Side-chain substitutions in a minibinder against a bacterial glyoxalase-family protein

The starting design is a 65-residue helical minibinder directed at a bacterial glyoxalase/bleomycin resistance protein/dioxygenase. All structures and outcomes here are computed, and none has been measured in an experiment.

Target sequence: MAEVTKSSFVIAVPDLQKSSAFYRDVLGFTIHSISDPGWLFYRSGDCTIMAGECRDAIPPSQLGDHSYFAYLQVADVDAFYESVRAAGTKICKTIRDEPWQMREFGLVTADGHRIMFGTSIATNG

Starting design: MTEEERREVERQADEELVILEKYKAEGDREALDRSFEEFFAYLKDNFADPSVYLVAYEKLADVLN

The two are predicted to dock like this:
């Protein structure tokens, strides 16, 4: 029986330069180019995002309420939250502790996509 | 991308990884970066489906560290 062995994210963005600048400067991702100007890879730790430019796509934010495409764990979600807030990032879920032992918040990227970020809450605290 | 194409890209990426690891061990960062870019140029020229980039990148990205 086959099972998933690895996951990555593929996203369509209307402006690849604006998108990559947000991931690099606000979210702290490393940007890798390849020999195809329509694609960039954003990487942070084990997270890989392959971004393709689609200039005529309707941004997800214009389609009403929509899914988060990812839940990304970070070492210190409070520091991360303050950093992205200071950059003027739209917050769609205010940071809080949840019953499932995560402290988390949700943001809207420059591309209009939603991402949740969280840190595991130790039960001995 | 067909399963045949996927296997071919994986095979070629495995071969490219050996080359990139050699350059990394030699400390030749310029050769490493050049070979990486040339490999993706090859993929662009020989495959229509951009999913080949993800297949290759997943095998090769760690060498860039």
């Amino acid at each position: 029986m086959a099972e998933v062995t690895k996951s990555s994210f593929v996203i369509a963005v209307p402006d690849l330069q604006k998108s990559s600048a947000f991931y690099r400067d606000v979210l702290g991702f490393t940007i890798h180019s390849i020999s195809d100007p329509g694609w960039l890879f954003y990487r942070s730790g084990d997270c890989t995002i392959m971004a393709g430019e689609c200039r005529d796509a309707i941004p997800p934010s214009q389609l009403g309420d929509h899914s988060y495409f990812a839940y990304l764990q970070v070492a210190d979600v409070d520091a991360f939250y303050e950093s992205v807030r200071a950059a003027g990032t739209k917050i769609c879920k205010t940071i809080r502790d949840e019953p499932w032992q995560m402290r988390e918040f949700g943001l809207v990227t420059a591309d209009g996509h939603r991402i949740m970020f969280g840190t595991s809450i130790a039960t001995n605290g | 991308m067909t399963e045949e194409e996927r296997r071919e890209v994986e095979r070629q990426a495995d071969e490219e990884l050996v080359i990139l690891e050699k350059y990394k061990a030699e400390g030749d960062r310029e050769a490493l970066d050049r070979s990486f870019e040339e490999f993706f140029a090859y993929l662009k020229d020989n495959f229509a489906d951009p999913s080949v980039y993800l297949v290759a990148y997943e095998k090769l990205a760690d060498v860039l560290n």

The binder meets the target with two helices. From helix 2, Glu37, Phe40 and Lys44 lie along the target loop that carries Ile34, Ser35 and Asp36. Helix 3 covers the neighboring strands, placing Tyr53 against target Trp39, Phe41 and Met50, and Tyr57 against target His32, Phe41 and Thr48. Binder Glu58 and Asp62 form salt bridges with target Lys6 and Arg43, respectively. Each mutant is made from the running best, initially this design, and every substitution is in the binder.

Mutant 1. After Lys44→Ser, the binder is predicted to show a large loss in affinity relative to the running best. The lysine rests against target Asp36, whereas the serine mutant cannot be placed on the target with confidence. Serine is probably too short to reach the loop, and it also gives up a positive charge beside an acidic residue.

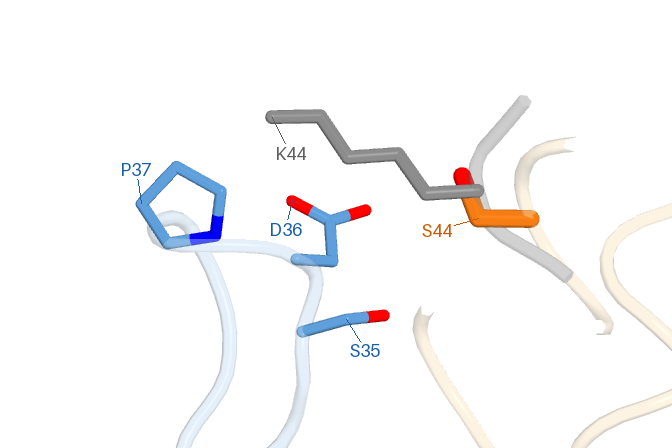
Lys44→Ser beside target Ser35, Asp36 and Pro37, with the old side chain in gray, the new one in orange and target residues in blue. Dashes in these pictures mark polar contacts in a single prediction; the description keeps to bonds found in a majority of the models.

Mutant 2. The modelled effect of Phe40→Tyr on target engagement is a sharp reduction. Phenylalanine makes a nonpolar contact with target Ile34, and no reliable binding arrangement emerges with tyrosine. The only difference is a hydroxyl, which may lack either room or a hydrogen-bond partner here.

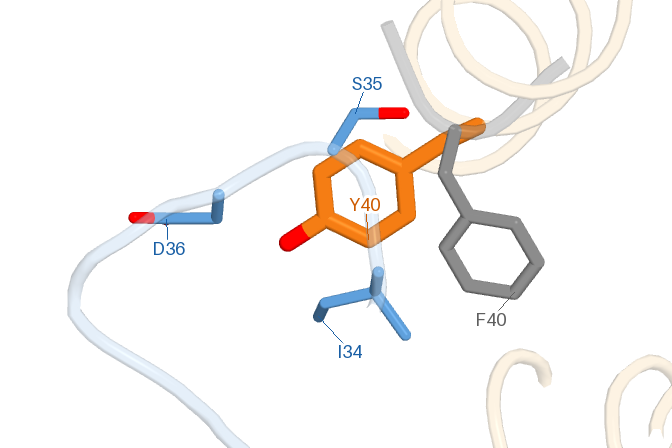
Phe40→Tyr beside target Ile34, Ser35 and Asp36.

Mutant 3. As for the Leu54→Tyr mutant, it is expected to bind the target far worse. Leucine, on helix 3, sits against target Ser8. With tyrosine the binder's placement is uncertain, so crowding by the larger ring is only a plausible explanation.

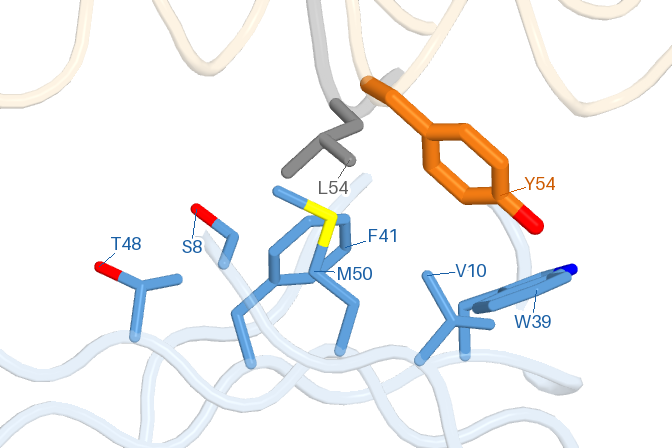
Leu54→Tyr with target Ser8, Val10, Trp39, Phe41, Thr48 and Met50.

Mutant 4. Incorporating Tyr53→Leu greatly reduces predicted affinity. Tyrosine nestles among target Ile34, Asp36, Trp39, Phe41 and Met50 and hydrogen-bonds to Asp36, while the leucine mutant yields no dependable complex. Leucine is hydrophobic, but it has no hydroxyl for that bond and probably cannot fill the space the ring occupies.

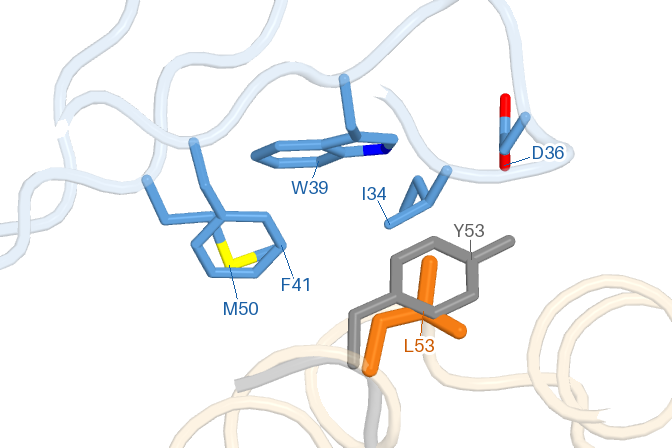
Tyr53→Leu, overlaid on the earlier design's pose, with target Ile34, Asp36, Trp39, Phe41 and Met50.

Mutant 5. The interface with the target after Lys44→Arg is predicted to be more stable. Arginine keeps the positive charge and the contact with target Asp36, and adds a hydrogen bond to the backbone of target Ser35. Its longer reach and guanidinium group may secure the loop better in this design. Arg44 is carried forward in the running best.

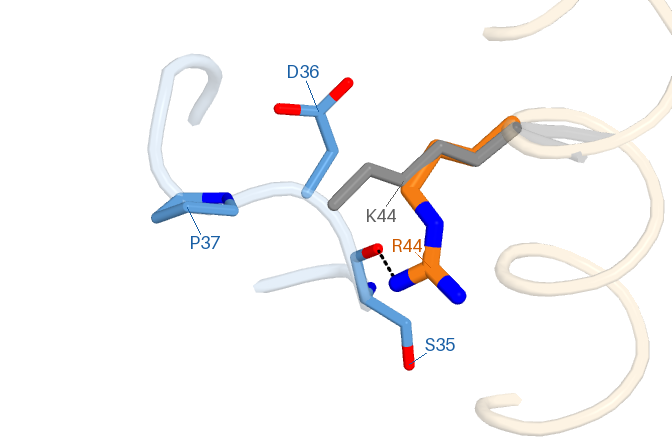
Lys44→Arg beside target Ser35, Asp36 and Pro37.

Mutant 6. After Tyr57→Phe, the binder shows roughly the same computed affinity as the running best. The hydrogen bond to target His32 disappears, but either ring lies against target His32, Phe41, Arg43 and Thr48. This suggests that the ring matters more than its hydroxyl. Tyr57 stays.

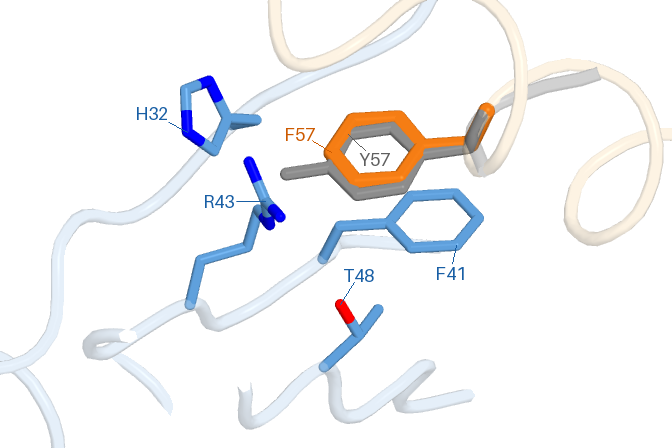
Tyr57→Phe with target His32, Phe41, Arg43 and Thr48.

Mutant 7. The predicted effect of Ser51→Met on target engagement is an improvement over the running best. Serine at this helix 3 position has no consistent contact with the target, whereas methionine reaches Val10 on a target strand. The long, flexible side chain probably extends the buried nonpolar surface. Met51 joins Arg44 in the running best.

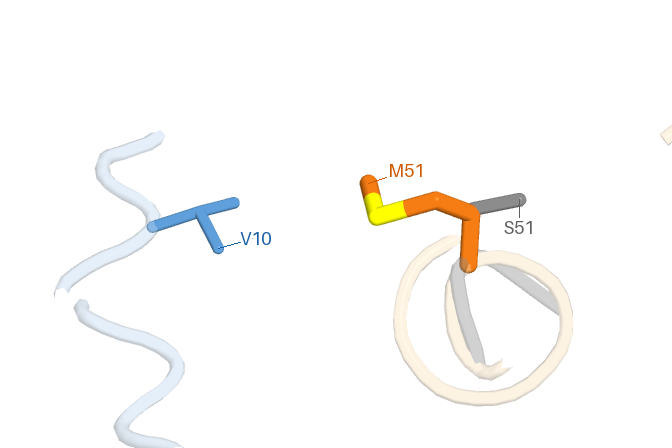
Ser51→Met beside target Val10.

Mutant 8. With Ala61→Leu, the design is expected to bind the target worse. Both side chains touch target Arg43, so the extra bulk finds no new partner. Over on helix 2, binder Glu37 loses its contact with target Ile34 and its hydrogen bond to the target's Ser35 backbone. Leucine may shift the way the binder sits, and Ala61 is retained.

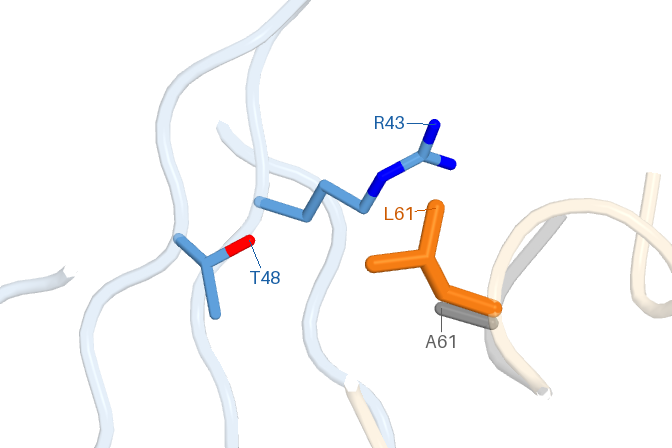
Ala61→Leu beside target Arg43 and Thr48.

Mutant 9. Incorporating Tyr57→Phe, now with Met51 present, leaves predicted affinity essentially unaltered. The ring keeps its contacts with target His32, Phe41 and Thr48 and picks up target Arg43, but the His32 hydrogen bond is lost. Binder Glu37 also lets go of target Ile34 and the Ser35 backbone. Those same Glu37 losses accompany Ala61→Leu, so they alone may not explain that mutant's outcome. The running best is unchanged.

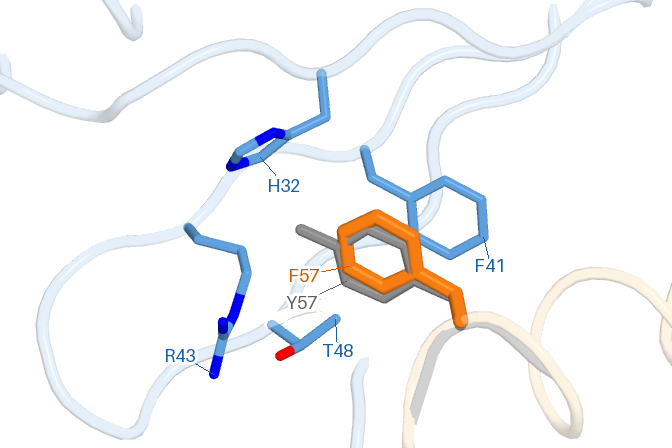
Tyr57→Phe among target His32, Phe41, Arg43 and Thr48.

Mutant 10. The modelled interface after Pro50→Trp is far less stable. Proline touches target Trp39, and tryptophan reaches target Val10 and Met50 as well. However, binder Met51 loses its contact with target Val10, and binder Arg44 no longer rests against target Asp36. The bulky indole appears to displace useful contacts, and removing proline may also disturb the start of helix 3. Pro50 stays.

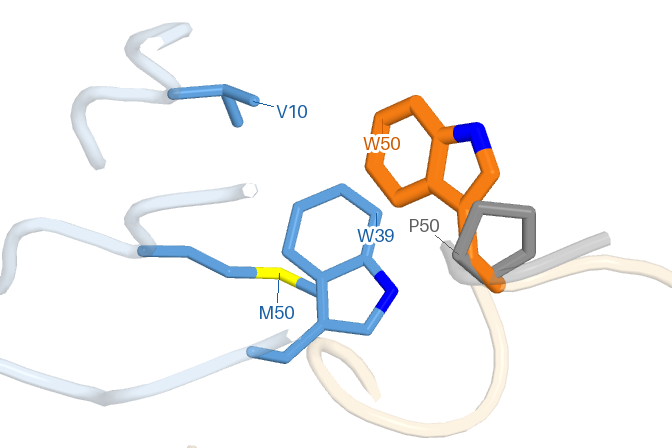
Pro50→Trp with target Val10, Trp39 and Met50.

Mutant 11. After Leu54→Val, the binder is predicted to lose a great deal of affinity. Valine touches target Met50 in place of target Ser8, an exchange that does not readily explain so large a drop. Its shorter, β-branched side chain may fit the space poorly, and valine is generally less favorable in a helix. Leu54 is kept.

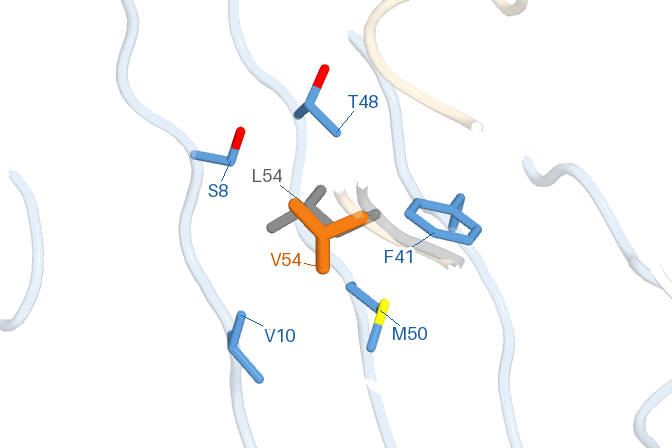
Leu54→Val with target Ser8, Val10, Phe41, Thr48 and Met50.

Mutant 12. With Glu37→Ile, computed target engagement is comparable to that of the running best. Isoleucine keeps the contact with target Ile34, and its main chain still hydrogen-bonds to target Ser35. Glutamate's side-chain bonds to that serine vanish, while the backbone of binder Ala41 gains one. That bond and a nonpolar neighbor for Ile34 may offset the loss. The substitution is not carried forward.

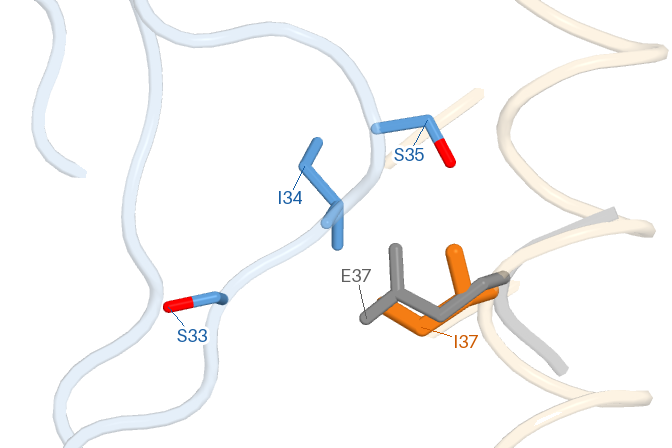
Glu37→Ile beside target Ser33, Ile34 and Ser35.

Mutant 13. As for the Glu37→Gln mutant, it is predicted to bind the target better. Glutamine preserves glutamate's contacts with target Ile34 and Ser35 and adds a hydrogen bond to the backbone of target Ser33. An amide can donate hydrogen bonds as well as accept them, which probably suits exposed loop backbone better than a carboxylate does. Gln37 joins Arg44 and Met51 in the running best.

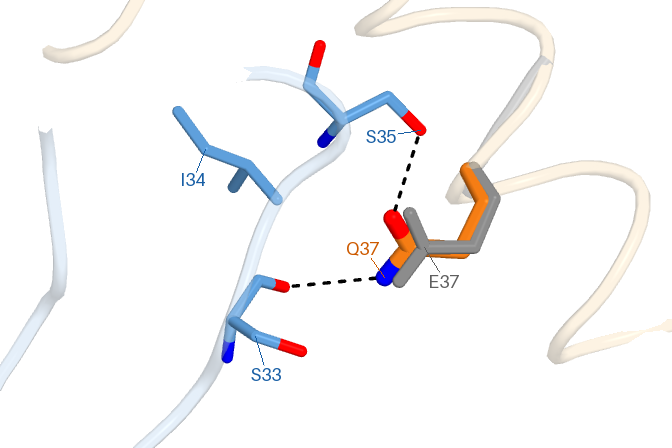
Glu37→Gln beside target Ser33, Ile34 and Ser35.

Mutant 14. Incorporating Leu54→Asp is expected to reduce affinity severely. Aspartate hydrogen-bonds to target Ser8, but binder Glu58 loses both its own bond to that serine and its salt bridge with target Lys6. Binder Tyr57 also parts from target Arg43. The new carboxylate, one helical turn from Glu58, may repel it and compete for its partner, besides being costly to bury. Leu54 remains.

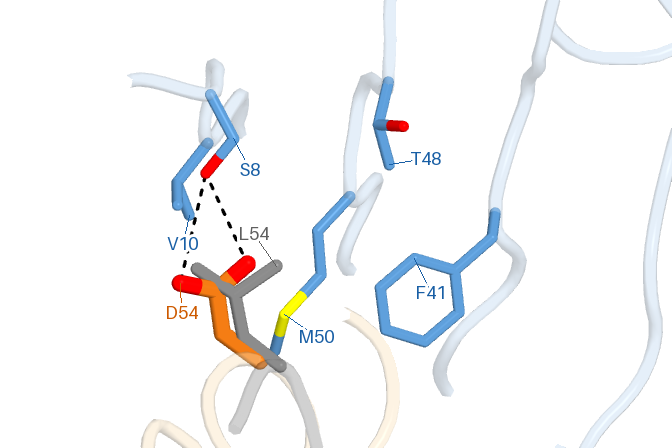
Leu54→Asp with target Ser8, Val10, Phe41, Thr48 and Met50.

Mutant 15. The interface after Arg44→Lys is predicted to be about as stable as before. Lysine still lies against target Asp36 but lacks the bond to the target's Ser35 backbone. Arginine's advantage in mutant 5 therefore seems to depend on context, perhaps because Gln37 and Met51 now supply other holds on the target. The running best keeps Arg44.

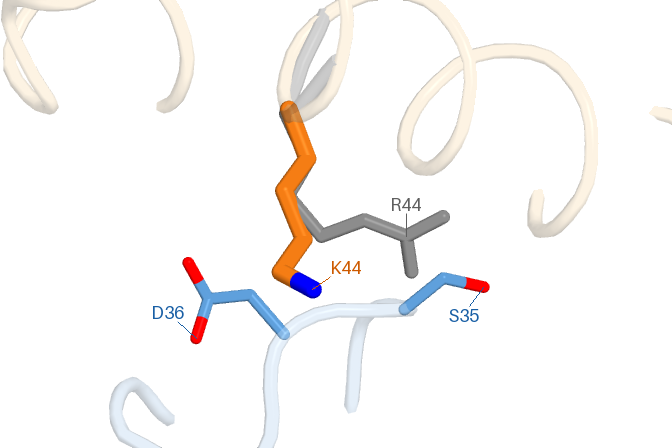
Arg44→Lys beside target Ser35 and Asp36.

Mutant 16. After Tyr53→Arg, the binder shows a large loss in predicted affinity. Arginine forms a salt bridge with target Asp36 and still touches target Ile34 and Phe41, but it gives up target Trp39 and Met50. The charge pair apparently cannot replace an aromatic ring in this largely hydrophobic patch, and Tyr53 stays.

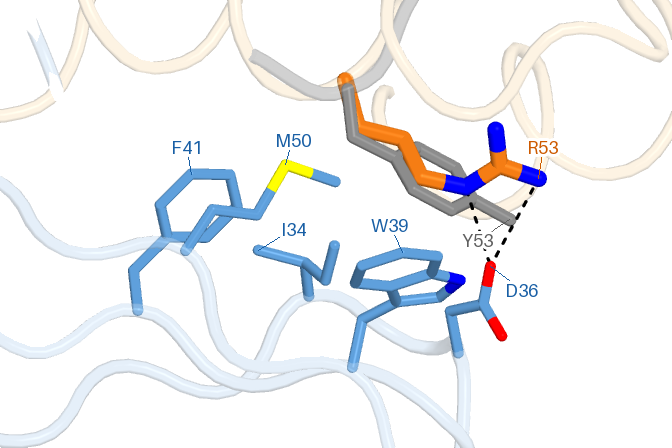
Tyr53→Arg with target Ile34, Asp36, Trp39, Phe41 and Met50.

The best design in the series is mutant 13, which carries Glu37→Gln, Lys44→Arg and Ser51→Met. Its interface is modelled with confidence, and it ranks far above the starting design in predicted binding.

Final design: MTEEERREVERQADEELVILEKYKAEGDREALDRSFQEFFAYLRDNFADPMVYLVAYEKLADVLN

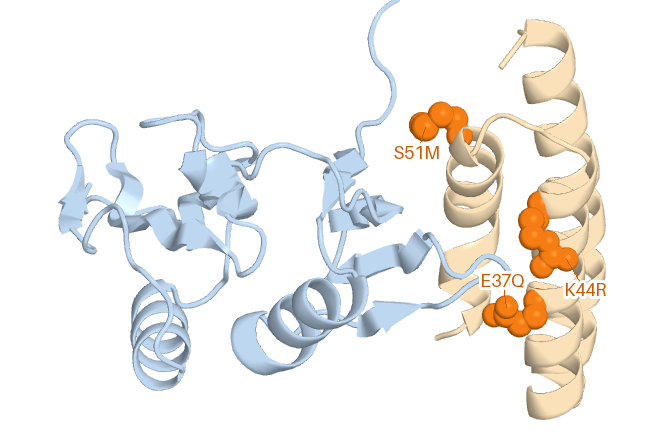
The whole final complex, with the target in pale blue, the binder in pale orange and the side chains that differ from the start as orange spheres.

Along the target loop from Ser33 to Asp36, the predictions favor an amide at binder position 37 to pair with the backbone, and phenylalanine at 40 against target Ile34. Position 44 calls for a long, positively charged side chain beside target Asp36, with arginine and lysine comparable in the final design.

Over the target's strands, they favor tyrosine at binder position 53, where it combines broad nonpolar contact with a hydrogen bond, and either tyrosine or phenylalanine at 57. Around these they favor proline at 50, methionine at 51 to reach target Val10, leucine at 54 and a small residue at 61. Binder Glu58 and Asp62 pair with target Lys6 and Arg43, and binder Leu64 touches target His32, although these positions are not varied here.

The predictions argue against added bulk at binder positions 40, 50, 54 and 61, shorter side chains at 44 and 54, loss of the ring at 53, and a charge at 53 or 54, even when it brings a new polar contact.